User: The target is an aldo/keto reductase from Actinomycetes.

Target sequence: MGELEVPSMALGTMYFGTRVPVERARACLDEAFELGARLWDTANNYAFWVGGVGDESENVIGDWLAAHGSAAREQIVIATKVGARPRTPGAGLEDAWGLSRRAVREQVHECLRRLRVEAIDILYSHVDDSSVPLEETLGVMGELVDEGLVRTVAASNLTAARLAEAAATPAGHPYRALQQRFTYIEPVNRQFGLQVLLDDDVSRLCQEHGITRLGYSPLLSGAYTRSDRAYPEGYVPGDRALEALHEVARRHGLDVGQAVLAWMVSRAQSVIPVVGVSRPEQVASAWHAVGTRLTAEETARLDDARRQ

Starting minibinder: MTLLEKVEAAMKRHGHTKAAYLEFLLRFHLERDNNEESDLSSAEVAKLILSAFNGKYDDVIKELGL

Co-folded model of the target and the binder:
Amino acid sequence: MGELEVPSMALGTMYFGTRVPVERARACLDEAFELGARLWDTANNYAFWVGGVGDESENVIGDWLAAHGSAAREQIVIATKVGARPRTPGAGLEDAWGLSRRAVREQVHECLRRLRVEAIDILYSHVDDSSVPLEETLGVMGELVDEGLVRTVAASNLTAARLAEAAATPAGHPYRALQQRFTYIEPVNRQFGLQVLLDDDVSRLCQEHGITRLGYSPLLSGAYTRSDRAYPEGYVPGDRALEALHEVARRHGLDVGQAVLAWMVSRAQSVIPVVGVSRPEQVASAWHAVGTRLTAEETARLDDARRQ
Amino acid sequence: MTLLEKVEAAMKRHGHTKAAYLEFLLRFHLERDNNEESDLSSAEVAKLILSAFNGKYDDVIKELGL
Repeated sequence: MGELEVPSMALGTMYFGTRVPVERARACLDEAFELGARLWDTANNYAFWVGGVGDESENVIGDWLAAHGSAAREQIVIATKVGARPRTPGAGLEDAWGLSRRAVREQVHECLRRLRVEAIDILYSHVDDSSVPLEETLGVMGELVDEGLVRTVAASNLTAARLAEAAATPAGHPYRALQQRFTYIEPVNRQFGLQVLLDDDVSRLCQEHGITRLGYSPLLSGAYTRSDRAYPEGYVPGDRALEALHEVARRHGLDVGQAVLAWMVSRAQSVIPVVGVSRPEQVASAWHAVGTRLTAEETARLDDARRQ
Repeated sequence: MTLLEKVEAAMKRHGHTKAAYLEFLLRFHLERDNNEESDLSSAEVAKLILSAFNGKYDDVIKELGL
């Protein structure tokens, strides 16, 4: 990811300090650190929409870092996101801070304070802000790199057209990573609001420009593994797609969700899963899965079958 | 029409913005994709989300029978 080395999994922390109680969230961070799963993914708005104010995930991580000291901090890649935080408590995203130069600077300084770090390893633009020229957003993110406050500049939820525009924008510090919605089953309806799929056009542009791909929502709330859990709206898995996934899972002693993660990291156009967790055993389960290497034949089979 | 298409149409009929629908849709997918402990149906999730705005979307809730 540029000059930054990252593990094959990002730990998703969206509900840390809200739906996941602080002590359980801390146990997840402890487990992740001990295993070597040391790419931690947060945002400055997690999780204002479920009874929080948006500070909660960053505060949990910041408290962990303060308790464990600088030697631990140096072994961890901290990724956070700006642009999608409401300006006023209780407000929605219509009045989000956005991605203007001033807004990015103010949000980043607050991220640094909550996380208790001197620098953010990866800074994402969380969702696109079409009211701000990309040159302005990339410009200010690059200034933050030059000032030593950010190490790597990244984006999330860009369409192929916007990613192409960003890649064509002269910048001293271009986007080095892109985080999009991605899982094994292709959705039938591709309209997800502010969320953008990691589709073939986006993937091609990432490969052309050396941009690392990350995929959020890889496990669809356990739909792959739990027989009592329906697939979310827009996901209608084909029989051949599921048969291929189940067979690969069985061959490697994985559950079906683990096979999705193993596929994401093993495919030629690899995608780093951003794995949301609520319990330490889920960290260990996901870490085992991303450590499992599928063969090129297996990944090619799954790549073909998922489209059917 | 799907539930999400019905919400969009109802929001339009009641004069809510496209930005309001896009935020609803974001929160809907966050709930459905990232809360494995929930037993709520899609309709119950939609109602929960629409109810979180201090009554702003009560017109949509009522129209759709949520």

Model: Every structure and binding outcome discussed here is computed, not measured.

User: Round 1 mutates the starting binder with F28→L and D33→S. What happens?

Model: Predicted binding is greatly reduced. In the starting design, F28 lies against target E233, while D33 forms a salt bridge with target R181 and backbone hydrogen bonds with target S221. The variant has no reliable placement, so contacts cannot show which mutation hurts. The starting design remains the reference, on which new mutations are made.

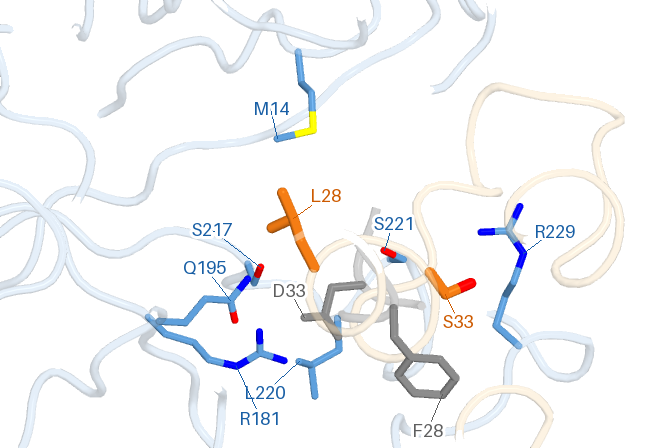
Binder D33→S and F28→L near target R181 and S221, with old side chains gray, new ones orange and target residues blue. Throughout, dashed lines are the polar contacts of just the one model drawn; the text counts only contacts that most of the models share.

User: What about L25→Y and E31→Y in round 2?

Model: They sharply reduce predicted binding and are dropped. Binder L25 rests on target F192 and G193, and binder E31 pairs with target R19. Added bulk or lost charge could be responsible, but the variant's position is too uncertain to tell.

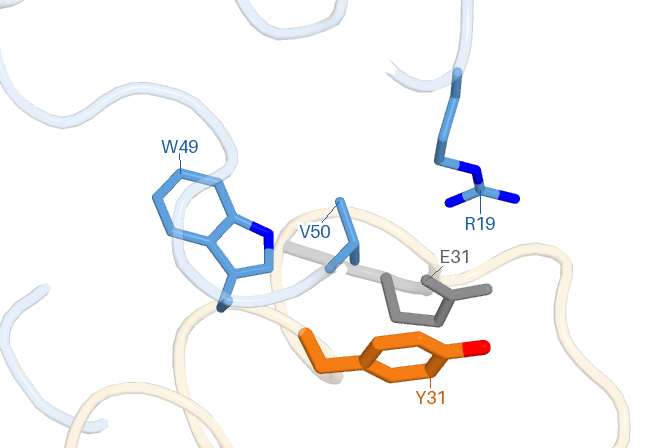
Binder E31→Y with target R19, W49 and V50.

User: Round 3 tries R27→Y and L30→K. How does it fare?

Model: Predicted binding is greatly improved, making this the reference. Binder R27 lies against target W49; the tyrosine keeps that contact, adds target F48, and hydrogen-bonds to target N45 and the A84 backbone. Binder K30 retains leucine's contacts with target M14 and W49 and adds a hydrogen bond to target H126. Both combine a nonpolar body with a polar tip, which plausibly suits this mixed surface, though their contributions cannot be separated.

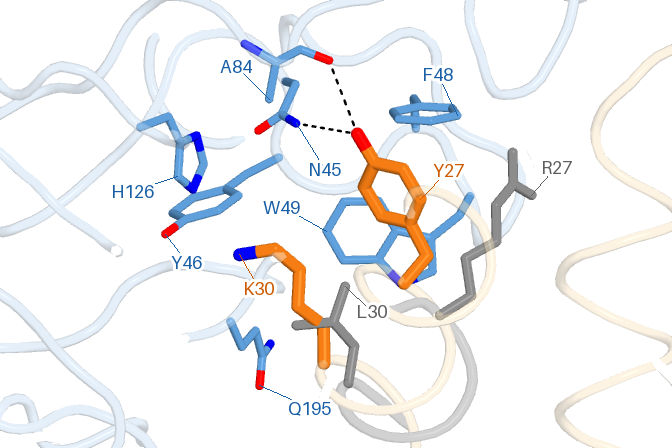
Binder L30→K and R27→Y with target N45, F48, W49, A84 and H126.

User: And round 4, E31→S with N54→D?

Model: Predicted binding is reduced, so the reference stands. Binder S31 still hydrogen-bonds to target Y15 but lacks glutamate's hydrogen bond to target W49 and salt bridge to target R19. Binder position 54 only grazes target G90 with either side chain, so the short, neutral serine is the likelier cause.

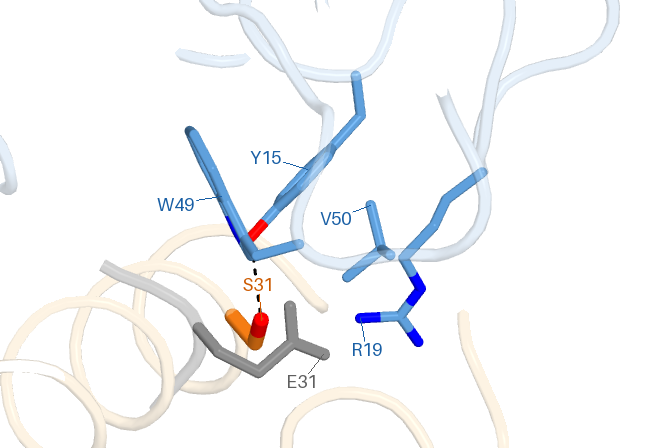
Binder E31→S with target Y15, R19 and W49.

User: What do D33→N and N34→K do in round 5?

Model: They reduce predicted binding by a wide margin, and neither is kept. Binder position 33 trades its salt bridge with target R181 for a hydrogen bond. Binder position 34 loses target M14 and S217 and leans on target Y15 instead. Making this segment more positive may be unfavorable beside the target's arginines.

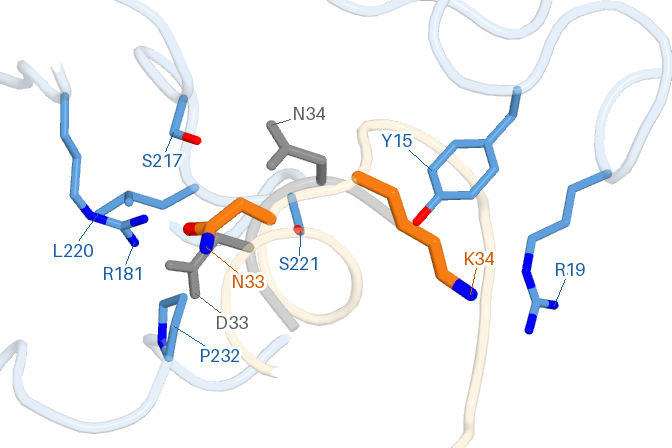
Binder D33→N and N34→K with target Y15, R181, S217 and S221.

User: Round 6 brings A19→V and F53→D. What is the result?

Model: Predicted binding is strongly reduced, and the reference holds. Binder A19 only brushes target E94, whereas binder F53 sits against target F48, G90, G92 and L93. Putting a charge on that largely nonpolar patch is the more plausible problem, but no dependable model of the variant complex confirms it.

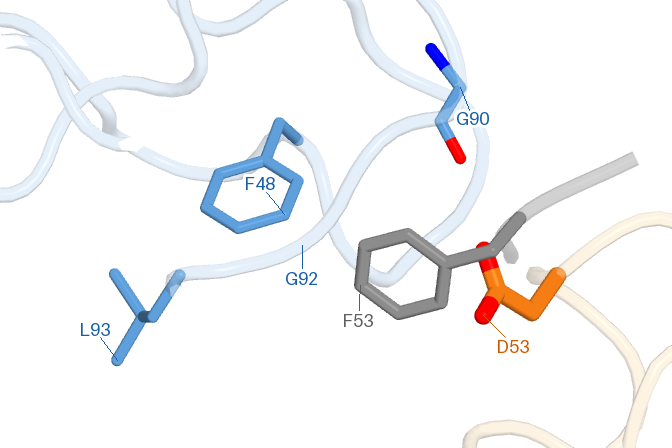
Binder F53→D with target F48, G90, G92 and L93.

User: How about F24→R and L26→M in round 7?

Model: Predicted binding is again greatly reduced, and the pair is discarded. Binder F24 touches target L93, and binder L26 meets target V127, L194 and Q195. Arginine in place of phenylalanine is the harsher change for a nonpolar contact, though the new contacts cannot be assigned with confidence.

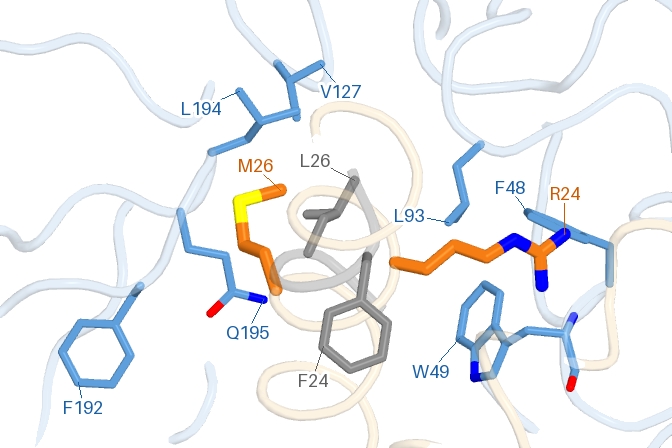
Binder F24→R and L26→M, overlaid on the reference's pose, with target L93, V127, L194 and Q195.

User: Round 8 pairs L26→M with E36→P. What follows?

Model: Predicted binding is improved, and both enter the reference. Binder M26 keeps target L194 and Q195 but loses V127. Binder P36 gives up glutamate's backbone hydrogen bonds to target R226 and R229 and settles against target V277 and S278, perhaps helped by proline stiffening the loop. Methionine is tolerated here, which points toward F24→R as the trouble in round 7.

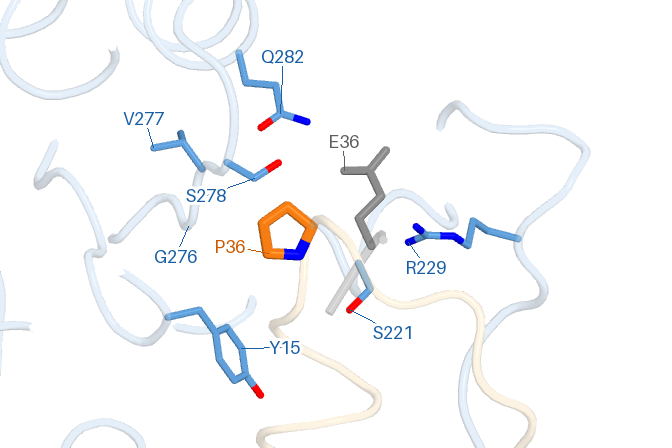
Binder E36→P with target S221, R229, V277 and S278.

User: What comes of F28→R and E37→F in round 9?

Model: Predicted binding is heavily reduced, so neither carries forward. Binder F28 lies against target E233, and binder E37 forms a salt bridge with target R24. Phenylalanine cannot keep that bridge. Arginine could in principle pair with target E233, but no trustworthy arrangement emerges to show it.

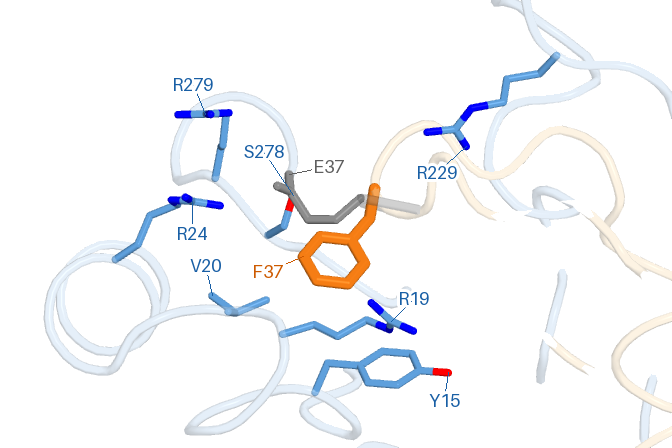
Binder E37→F, overlaid on the reference's pose, with target R19, R24, S278 and R279.

User: And S42→R with N54→Y in round 10?

Model: Predicted binding is greatly reduced, leaving the reference in place. Binder R42 turns serine's hydrogen bond with target E233 into a salt bridge, but binder F28 loses its contact there. Binder Y54 lies on target P89 and G90 without asparagine's hydrogen bond to the P89 backbone. These losses may outweigh the new charge pair.

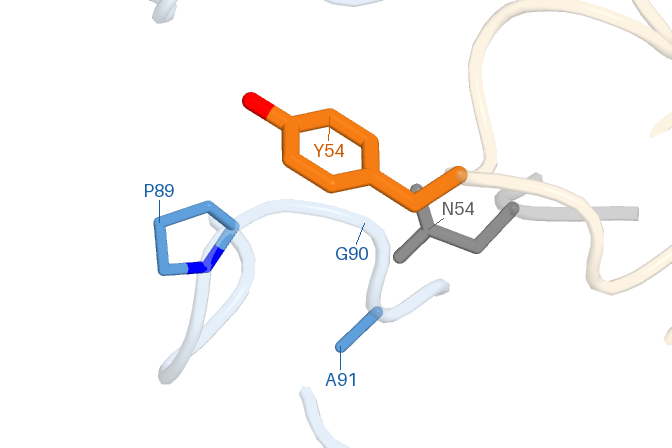
Binder N54→Y with target P89, G90 and A91.

User: Round 11 makes L22→Q and L40→V. How does that go?

Model: Predicted binding is improved, giving a new reference. Binder Q22 touches target G193 and L194 just as leucine does, and binder V40 loses a glancing contact with target R19. Those contacts do not explain the gain. It may be indirect, since binder Y27 and H29 gain hydrogen bonds to target N45 and the Q191 backbone, respectively, although other contacts are lost.

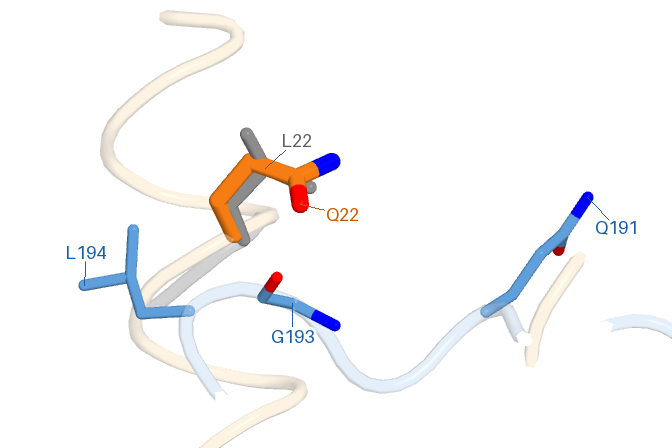
Binder L22→Q with target Q191, G193 and L194.

User: What about T17→S and E37→D in round 12?

Model: Predicted binding is essentially unchanged, and the reference stays. Neither residue at binder position 17 engages the target consistently. The shorter binder D37 loses the salt bridge to target R24 and only skims target R19 and R229, suggesting that this bridge is dispensable.

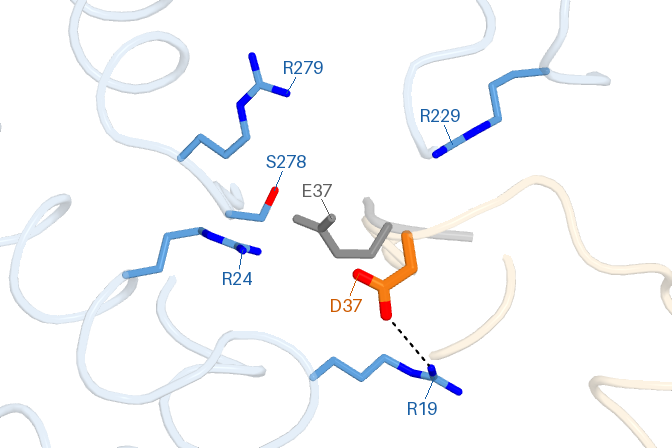
Binder E37→D with target R19, R24, R229 and R279.

User: Round 13 introduces E31→F and E37→Y. What happens?

Model: They reduce predicted binding and are set aside. Binder F31 lies against target Y15, R19 and V50, while binder Y37 contacts target R19 and hydrogen-bonds to its backbone. The rings apparently fail to compensate for what is lost, including the glutamates' salt bridges with target R19 and R24.

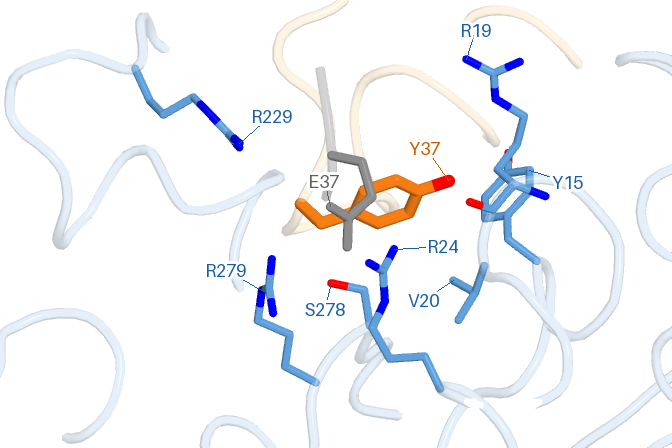
Binder E37→Y with target Y15, R19 and R24.

User: Round 14 combines L25→V, E31→N, L48→W and N54→G. What is the outcome?

Model: Predicted binding is sharply reduced, and none is retained. Binder V25 adds target F192, and binder W48 makes firmer contact with target R19. However, binder N31 loses glutamate's bonds to target Y15 and R19, and binder G54 loses the hydrogen bond to target P89. No single mutation can be blamed, but the result fits a preference for glutamate at binder position 31.

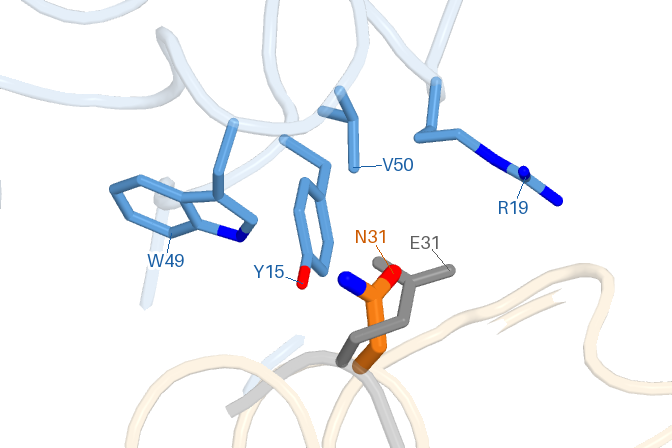
Binder E31→N with target Y15, R19, W49 and V50.

User: How do Y27→F, D33→S, E37→D and V40→E fare in round 15?

Model: Predicted binding is improved, and all four join the reference. Binder F27 loses the hydrogen bond to target N45 but keeps target F48 and W49 and adds L93. Binder S33 replaces the salt bridge to target R181 with a hydrogen bond. Binder position 37 switches from target R24 to R279 and hydrogen-bonds to target S278, while binder E40 pairs with target R19, where valine has no lasting contact.

An acidic loop plausibly suits these arginines, though no mutation is isolated. D33→S is acceptable in this setting, casting suspicion on F28→L in round 1.

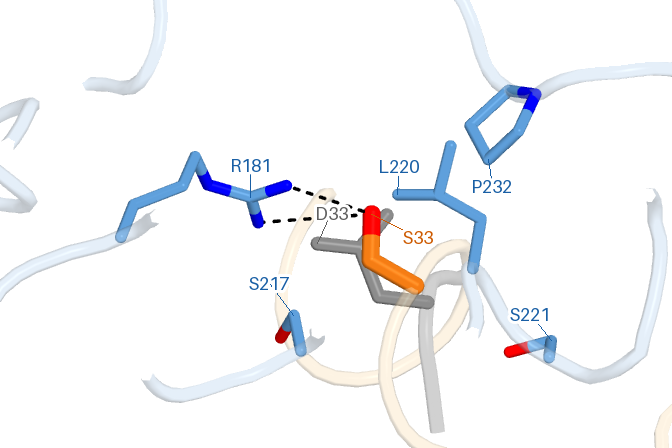
Binder D33→S with target R181, S217 and S221.

User: And L4→K, L25→V, D39→F and E40→P in round 16?

Model: Predicted binding is greatly reduced, so the reference stands. Binder K4 adds a salt bridge to target E233, binder V25 adds target F192, and binder F39 spreads over target S221, R229 and A230. Meanwhile, binder P40 cannot pair with target R19, and binder R32 loses its bridge to target E233, possibly through competition with the new lysine.

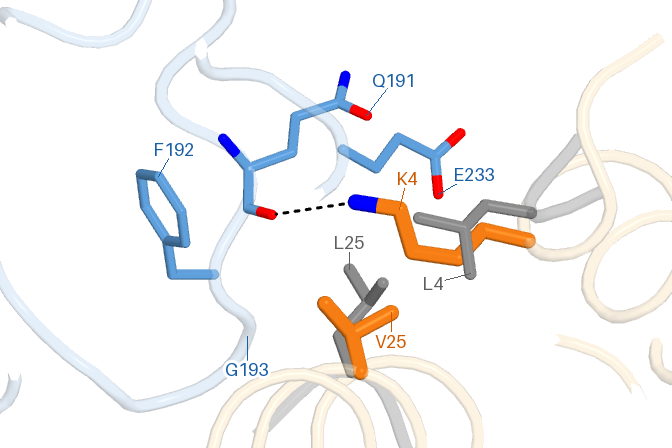
Binder L25→V and L4→K with target F192, G193 and E233.

User: Which design is best overall, and what does this target want from a binder?

Model: The round 15 design leads, with predicted binding greatly improved over the start. It carries L22→Q, L26→M, R27→F, L30→K, D33→S, E36→P, E37→D and L40→E.

Final sequence: MTLLEKVEAAMKRHGHTKAAYQEFLMFFHKERSNNPDSDESSAEVAKLILSAFNGKYDDVIKELGL

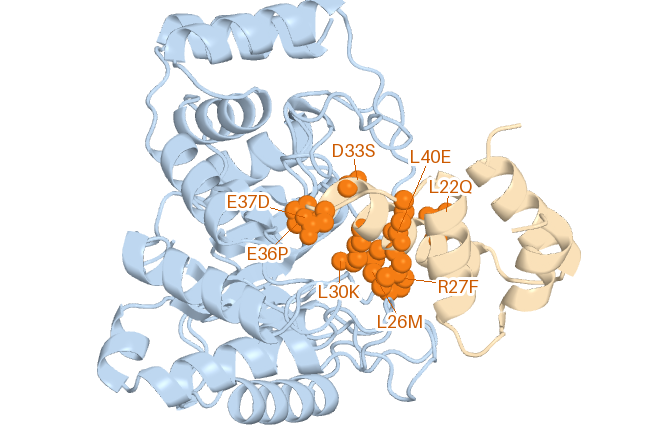
The whole final complex, with the target pale blue, the binder pale orange and side chains that differ from the start as orange spheres.

The predictions favor an interface carried by the binder's second helix and the loop after it. On the helix, they favor an aromatic ring at 27 against target F48 and W49, lysine at 30 along target M14 and W49, and a nonpolar side chain at 26 beside target L194. Glutamate at binder 31 engages target Y15 and R19, and serine or aspartate at binder 33 meets target R181. In the loop, they favor proline at 36 against target V277, and acids at 37 and 40 facing target R279 and R19.

They disfavor replacing binder E31, putting charges in place of binder F24, F28 or F53, making binder positions 33 and 34 more positive, or placing a ring at binder 37. Every variant that replaces binder N54 also has reduced predicted binding. Because the mutations always come in groups, each of these preferences remains an inference.